Engineer: The surface this nanobody covers is mainly one helix and the loop after it, on UPF0235 protein COY37_10660 from Actinomycetota.

The target sequence is: MYASPYSNGTLLNVWIQPRASRTIIVGVHGDSIKIAVKSPPVEGKANEECIELLSHILGLPKRQLAIKSGHQGRHKTIYIEGMTPEKIVAGLEGAMKGM

The starting nanobody is: EVQLVESGGGLVQAGDSLRLSCTASGRTLYIPTMAWFRQAPGKEREFVSVIYLGDGSTDYADSVRGRFSISADSAKNTVYLQMNSLKPEDTAVYYCAVPLRYLFGGPRRPENYAHWGQGTQVTVSS

The two are predicted to dock like this:
């Protein structure tokens, strides 16, 4: 499952597709949620854009989201403070439905 | 197709309180964040407050921090701005707004907001 409890929040497993034509939640991809970002995968730009998209979709300030692991790779684990896995799954499923 | 309707503005004296409301309606729209901005005559729209509806986190412009309080009633798709200890400098048209997508550069930039209410006038006399 792509979301699991951790500390005061959730670890979210993400697969980043950089250099995409749109920045969107693509769907479930194995144990991860696949996120397309327009940014190239350089100097943390793809990471930042991913964080910004998730922050917007979940209605959370950016400071509550952080890359926990995978800063340099396409597979990332993102820590999301203050929101349960169930609520995150609901929010992401809502975003995918709207796409 | 999102509609935002503000209410609660009026004429009050310095030191008074007012509570503004902003109700969002429209077709199946997920609204993760709502903000208040204000615009005094001859000035640019300025950020007042934001609420993140995912967890209820809030932020405020320094000029209103400690005097204004933003809150939400998710069941009613309504956000409130409680304005206490009002000053003549708070005189403005108050707008609620929702972002289209990201808040690049943070929640304080009007450019990040796609849908705006019609505004409600708040006038504070001395």
């Amino acid at each position: 499952m792509y979301a699991s409890p951790y500390s005061n929040g959730t670890l979210l497993n993400v697969w980043i597709q950089p250099r995409a034509s749109r920045t969107i939640i693509v769907g479930v991809h194995g144990d991860s949620i696949k996120i397309a970002v327009k940014s190239p995968p350089v100097e943390g730009k793809a990471n930042e854009e991913c964080i910004e998209l998730l922050s917007h979709i979940l209605g959370l300030p950016k400071r509550q989201l952080a890359i926990k692991s995978g800063h340099q790779g396409r597979h990332k684990t993102i820590y999301i403070e203050g929101m349960t896995p169930e609520k995150i799954v609901a929010g992401l499923e809502g975003a995918m439905k709207g796409m | 197709e999102v509609q935002l309707v503000e209410s609660g503005g009026g004429l009050v004296q310095a030191g008074d309180s007012l509570r503004l409301s902003c109700t969002a309606s429209g077709r199946t729209l997920y609204i993760p964040t709502m903000a208040w901005f204000r615009q005094a005559p001859g000035k640019e729209r300025e950020f007042v407050s934001v609420i993140y509806l995912g967890d209820g986190s809030t932020d405020y412009a320094d000029s209103v921090r400690g005097r204004f309080s933003i809150s939400a009633d998710s069941a009613k798709n309504t956000v409130y701005l409680q304005m206490n200890s009002l000053k003549p400098e708070d005189t403005a048209v108050y707008y609620c707004a929702v972002p289209l997508r990201y808040l690049f550069g943070g929640p304080r930039r009007p450019e990040n907001y796609a849908h705006w209410g019609q505004g409600t006038q708040v006038t504070v006399s001395s």

Analyst: Every structure and binding effect here is a model's prediction, and none is an experimental finding. Residues are numbered sequentially along each chain, without an antibody scheme. All edits are in the binder, whose binding loops are CDR1, CDR2 and CDR3.

Engineer: Does binding survive proline 99 to serine with tyrosine 102 to phenylalanine, both in CDR3?

Analyst: It is predicted to weaken. The edits free a constrained backbone and remove a hydroxyl, but neither design has a reliable placement on the target, so contacts cannot explain the loss.

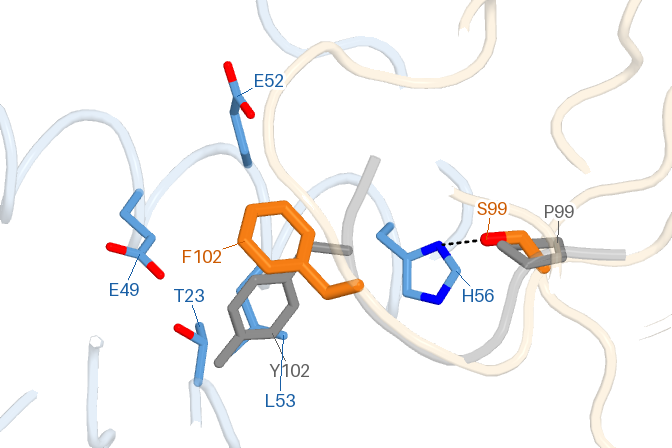
Proline 99 to serine and tyrosine 102 to phenylalanine near target Glu52 and His56, with old side chains gray, new ones orange and target residues blue. These views use one predicted model apiece and draw its polar contacts as dashes; the description keeps to bonds found in a majority of the models.

Engineer: Does the mutant with tyrosine 30 to glutamate in CDR1 and leucine 100 to alanine in CDR3 hold on as well as the start?

Analyst: No, it is expected to hold less well. Both edits remove nonpolar bulk, though the binding geometry remains too uncertain to blame either.

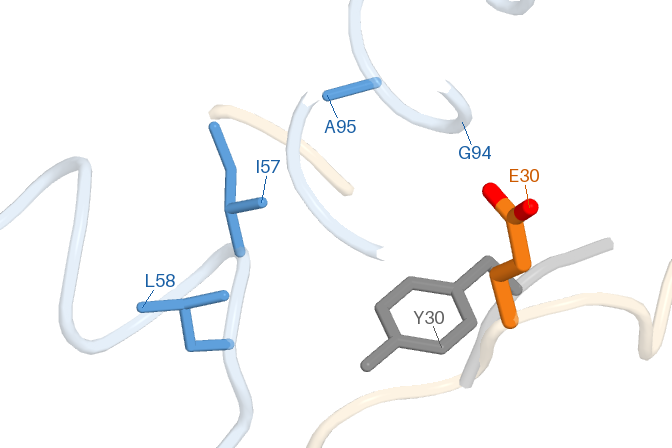
Tyrosine 30 to glutamate, with target Ile57 and Leu58.

Engineer: Does tyrosine 52 to serine, in CDR2, weaken the interaction?

Analyst: Yes, the computed interaction weakens. A large ring gives way to a small polar group, again with no trustworthy contacts to compare. The starting design remains the current lead.

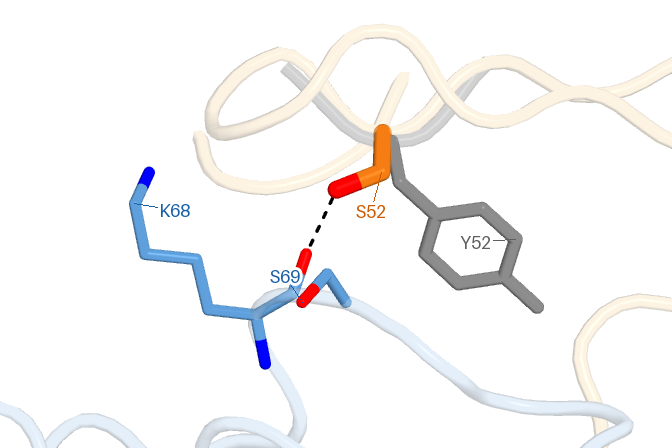
Tyrosine 52 to serine, with target Lys68 and Ser69.

Engineer: How does asparagine 112 to lysine, in CDR3, compare with the current lead?

Analyst: Its predicted affinity is far higher, and the edit is kept. The binder now takes a well-defined position, where its Lys112 just grazes target His56. A positive charge may suit this helix with its several glutamates, but that faint contact does not explain so large a gain.

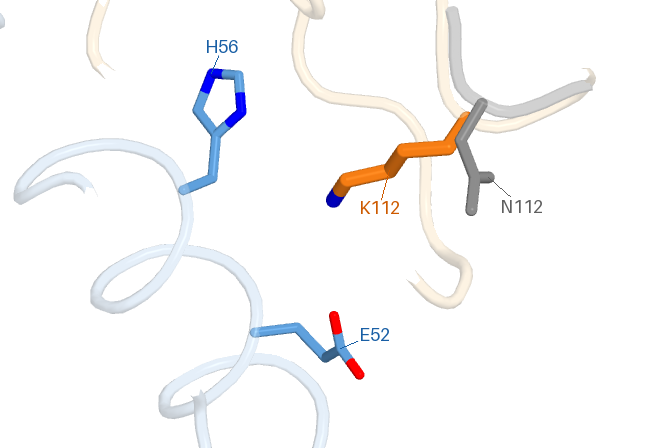
Asparagine 112 to lysine, with target Glu52 and His56.

Engineer: Does binding stay intact after proline 99 to serine and glycine 105 to serine, in CDR3?

Analyst: No, modelled binding weakens sharply, and the placement becomes uncertain. In the current lead, binder Pro99 rests against target His56 and binder Gly105 brushes target Glu52. Proline and glycine both shape loops, so either replacement could distort CDR3.

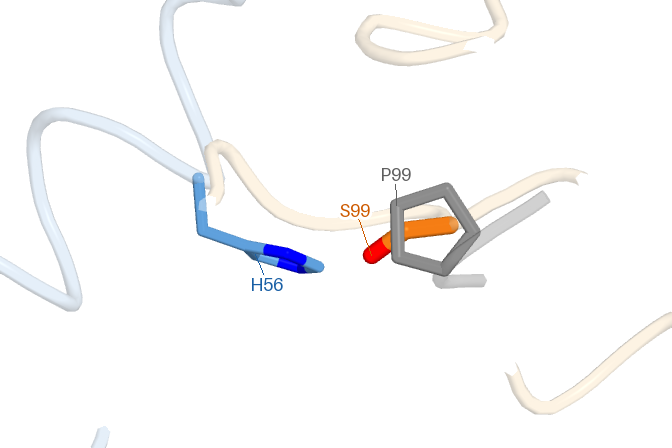
Proline 99 to serine, with target His56.

Engineer: With tyrosine 102 to phenylalanine and alanine 114 to serine, both in CDR3, does the binder hold on as well?

Analyst: Yes, and it is predicted to hold better, so both edits carry forward. Binder Phe102 keeps the ring's contacts with target Thr23, Glu52, Leu53 and His56, and adds Glu49. Binder position 114 makes no lasting contact before or after, while binder Lys112 gains a salt bridge to target Glu52. Neither edit can take sole credit.

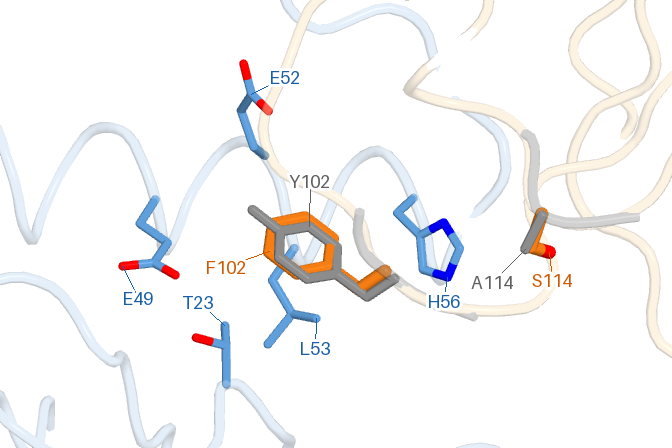
Tyrosine 102 to phenylalanine and alanine 114 to serine, with target Thr23, Glu49, Glu52, Leu53 and His56.

Engineer: Do leucine 100 to phenylalanine and arginine 101 to leucine, in CDR3, weaken the interaction?

Analyst: Yes, greatly, by prediction. Both positions go from skimming target His56 to hydrogen bonding it through their backbones, and binder Leu101 meets target Ile57. However, that histidine loses its packing with binder Pro32 and its hydrogen bond to binder Pro99, while binder Phe102 leaves target Thr23. The new contacts seem to come at the cost of a better arrangement.

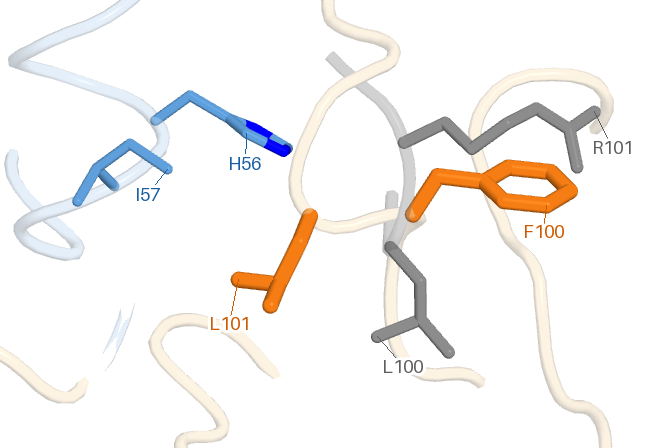
Leucine 100 to phenylalanine and arginine 101 to leucine, with target His56 and Ile57.

Engineer: How does aspartate 55 to glutamate in CDR2, with leucine 100 to isoleucine in CDR3, compare in affinity?

Analyst: It is computed to fall far short of the current lead, with no dependable placement. Binder Asp55 lies against target Leu60 and hydrogen bonds to target Gln64, whereas binder Leu100 hardly reaches target His56. Extra length at 55 or branching near the backbone at 100 could be responsible.

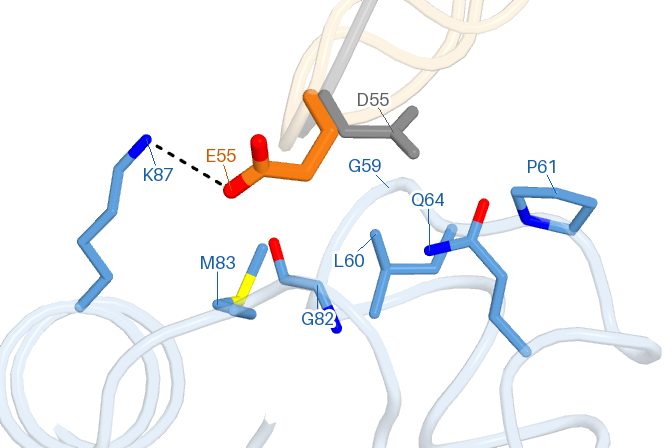
Aspartate 55 to glutamate, with target Leu60, Gln64 and Lys87.

Engineer: Does binding survive serine 57 to glycine in CDR2 and phenylalanine 104 to leucine in CDR3 intact?

Analyst: No, it is expected to weaken. Glycine gives up the serine's contact with target Pro61 and hydrogen bond to target Gln64. The phenylalanine spans target Glu48, Glu49 and Glu52, but leucine reaches only Glu52. Binder Asp55 also trades its contacts for a salt bridge to target Lys87, so either loop may contribute.

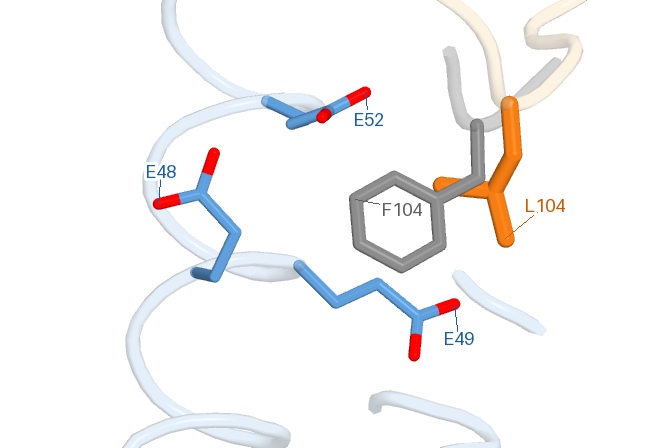
Phenylalanine 104 to leucine, with target Glu48, Glu49 and Glu52.

Engineer: Does the mutant with proline 32 to asparagine in CDR1 and glycine 105 to arginine in CDR3 hold on as well?

Analyst: No, its modelled hold is much poorer and its position unclear. Removing the proline that leans on target His56 may hurt, as may crowding the spot beside target Glu52 where the glycine sits.

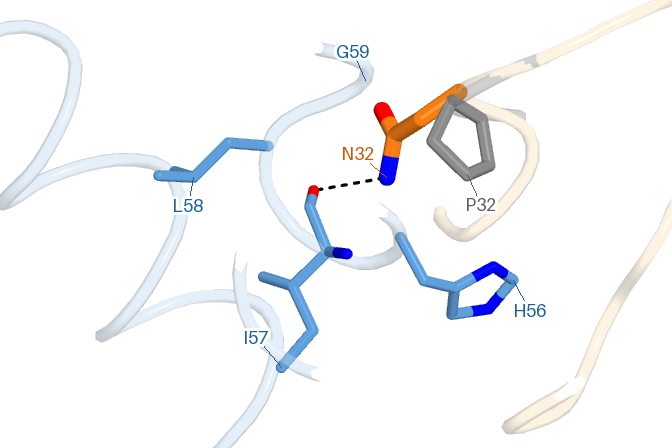
Proline 32 to asparagine, with target His56 and Ile57.

Engineer: Does phenylalanine 104 to arginine weaken the interaction?

Analyst: No, the predicted interaction tightens, and this mutant becomes the current lead. Arginine gives up target Glu48 but still lies along Glu49 and Glu52, now forming salt bridges with both. Matching their charge apparently outweighs two other losses: binder Lys112's bridge to target Glu52, and binder Tyr30's hydrogen bond to the backbone of target Ile57.

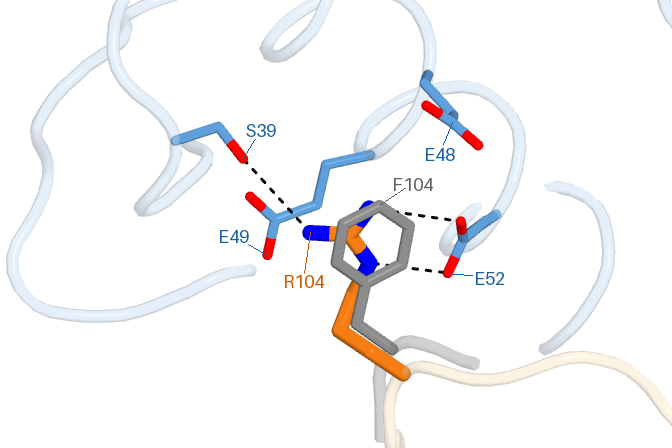
Phenylalanine 104 to arginine, with target Glu48, Glu49 and Glu52.

Engineer: How does tyrosine 52 to leucine compare with the current lead?

Analyst: It falls far short in computed affinity. Binder Tyr52 covers the target loop at Gly59, Leu60 and Pro61, and with leucine no clear placement emerges. Being hydrophobic is apparently not enough here.

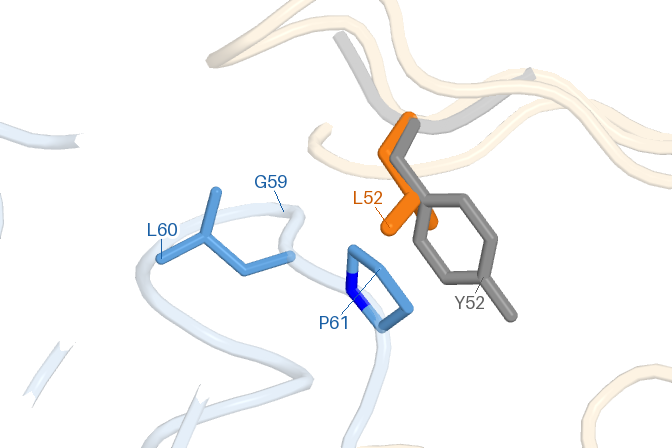
Tyrosine 52 to leucine, with target Gly59, Leu60 and Pro61.

Engineer: Does binding come through arginine 104 to glutamate intact?

Analyst: No, it is predicted to weaken severely. The salt bridges give way to a negative charge beside target Glu49 and Glu52, which probably repel it. Binder Tyr30 regains its hydrogen bond, but that does not compensate.

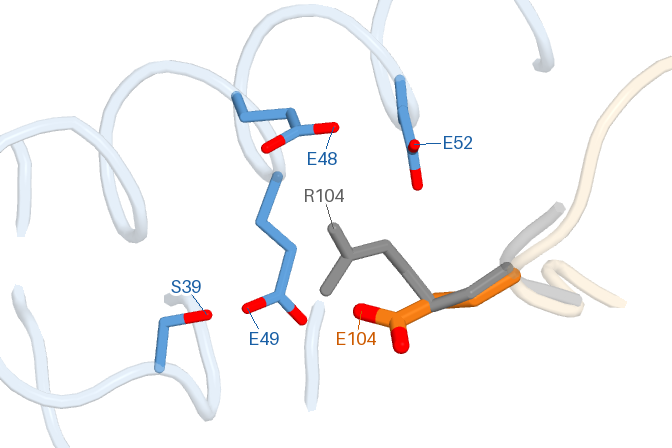
Arginine 104 to glutamate, with target Glu49 and Glu52.

Engineer: With leucine 29 to isoleucine in CDR1 and phenylalanine 102 to tyrosine, does the binder hold on as well?

Analyst: Yes, about as well in the predictions, and the current lead stays. Binder position 29 has no stable contact either way. Binder Tyr102 keeps most of the ring's packing, dropping target Glu49 and adding a hydrogen bond to target Glu52. Either ring seems acceptable.

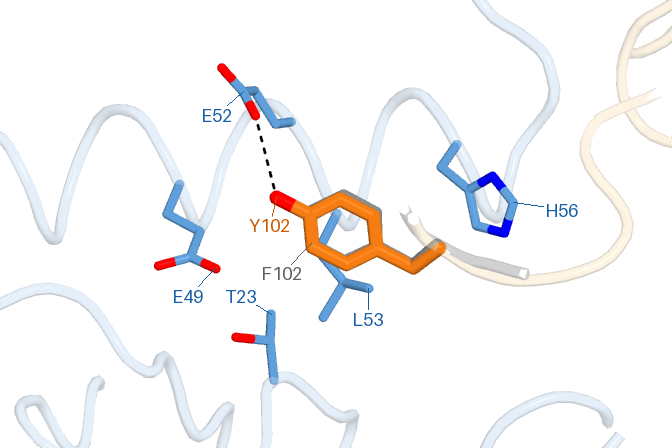
Phenylalanine 102 to tyrosine, with target Glu49, Glu52 and His56.

Engineer: Does tyrosine 52 to valine weaken the interaction?

Analyst: Yes, the modelled interaction is far weaker, with no reliable placement. Valine is probably too short to cover target Gly59 through Pro61. With serine and leucine also losing, this suggests a need for the broad ring.

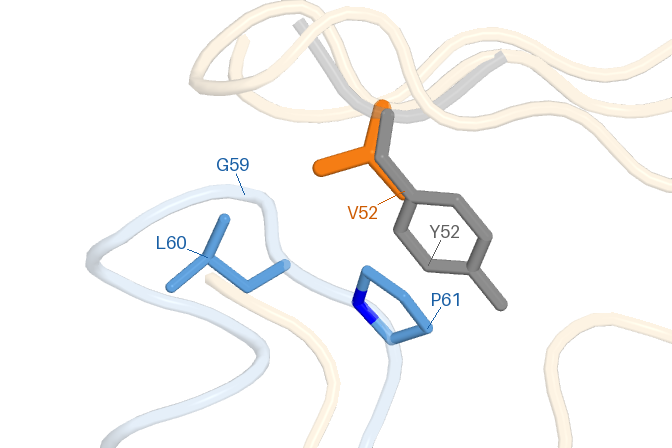
Tyrosine 52 to valine, with target Gly59, Leu60 and Pro61.

Engineer: Where does leucine 53 to glycine, in CDR2, stand against the current lead?

Analyst: Far below it in expected affinity, and its position is unresolved. Binder Leu53 only grazes target Gly59, so direct contact explains little. Glycine may make CDR2 too flexible.

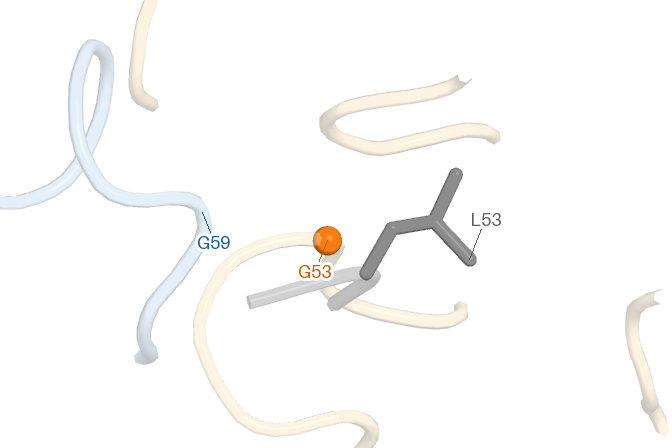
Leucine 53 to glycine, with target Gly59.

Engineer: Does binding survive glycine 54 to arginine in CDR2 and proline 99 to glycine in CDR3 intact?

Analyst: No, predicted binding drops steeply, leaving no clear geometry. The backbone of binder Gly54 hydrogen bonds to target Lys87 and the backbone of target Gly59, a close approach that arginine may obstruct. Binder Pro99 both presses against and hydrogen bonds to target His56, and glycine may loosen that grip. The two effects cannot be separated.

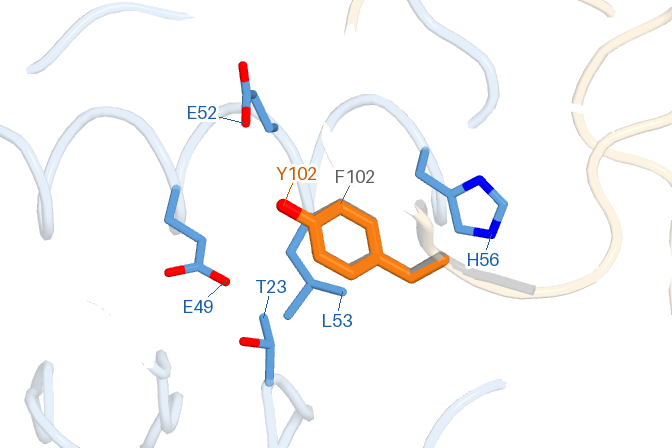
Glycine 54 to arginine is absent here, where phenylalanine 102 to tyrosine is shown.

Analyst: That comparison belongs after another mutant, which combines tyrosine 30 to lysine with phenylalanine 102 to tyrosine. It is computed to hold far less well than the same current lead. Lysine loses binder Tyr30's light contacts with target Ile57, Leu58 and Gly59, and binder Arg104 stops packing against target Glu52. The ring at 102 keeps its partners, which points toward position 30 without isolating it.

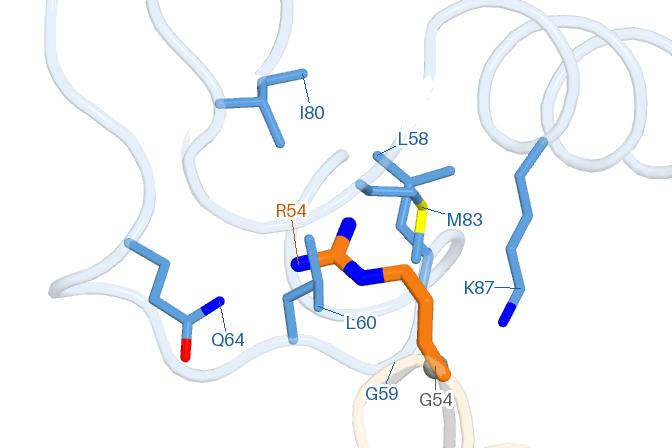
Glycine 54 to arginine, with target Gly59 and Lys87.

Engineer: Does aspartate 55 to valine weaken the interaction?

Analyst: No, the predicted interaction is essentially unaffected, and the edit is not kept. Valine loses the hydrogen bond to target Gln64 but stays against target Leu60, reaches target Met83 and forms a backbone hydrogen bond with target Gly59. The exchange appears even, so the charge seems dispensable.

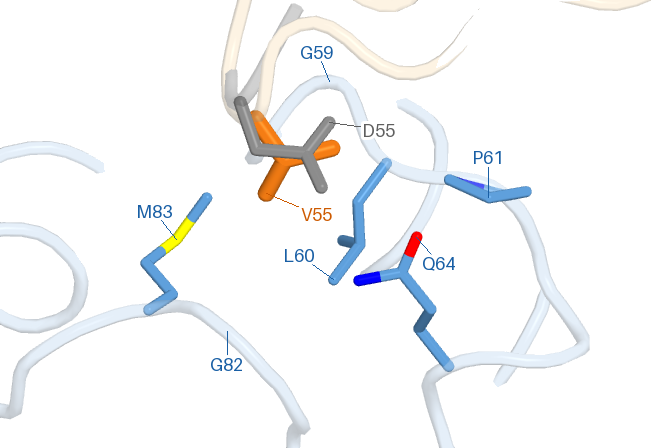
Aspartate 55 to valine, with target Gly59, Leu60, Gln64 and Met83.

Engineer: Which design is best overall?

Analyst: The one with tyrosine 102 to phenylalanine, phenylalanine 104 to arginine, asparagine 112 to lysine and alanine 114 to serine. It is predicted to bind far better than the start, with a confidently modelled interface.

Its sequence is: EVQLVESGGGLVQAGDSLRLSCTASGRTLYIPTMAWFRQAPGKEREFVSVIYLGDGSTDYADSVRGRFSISADSAKNTVYLQMNSLKPEDTAVYYCAVPLRFLRGGPRRPEKYSHWGQGTQVTVSS

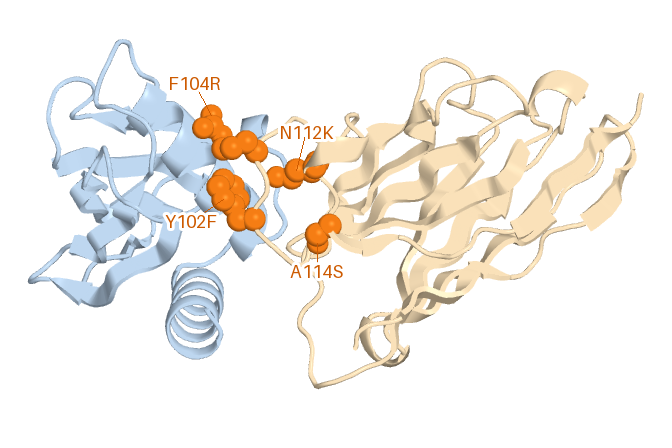
The whole final complex, with the target pale blue, the binder pale orange and side chains that differ from the start as orange spheres.

Engineer: What does this target want from a binder?

Analyst: Along the helix, the predictions favor a positive side chain at binder position 104 facing target Glu49 and Glu52, an aromatic ring at binder position 102, and binder Pro32 and Pro99 against target His56. They also favor binder Lys112, though its contacts do not show why.

At the target's loop, they favor the broad ring of binder Tyr52 and the backbone hydrogen bonds of binder Gly54. Binder Asp55 and Ser57 reach target Gln64, though valine does about as well at 55. In the binder, they argue against a negative charge at 104, smaller nonaromatic residues at 52 and glycine at 53. On the less certain evidence of paired edits, they also discourage replacing Tyr30 or the interface prolines and glycines.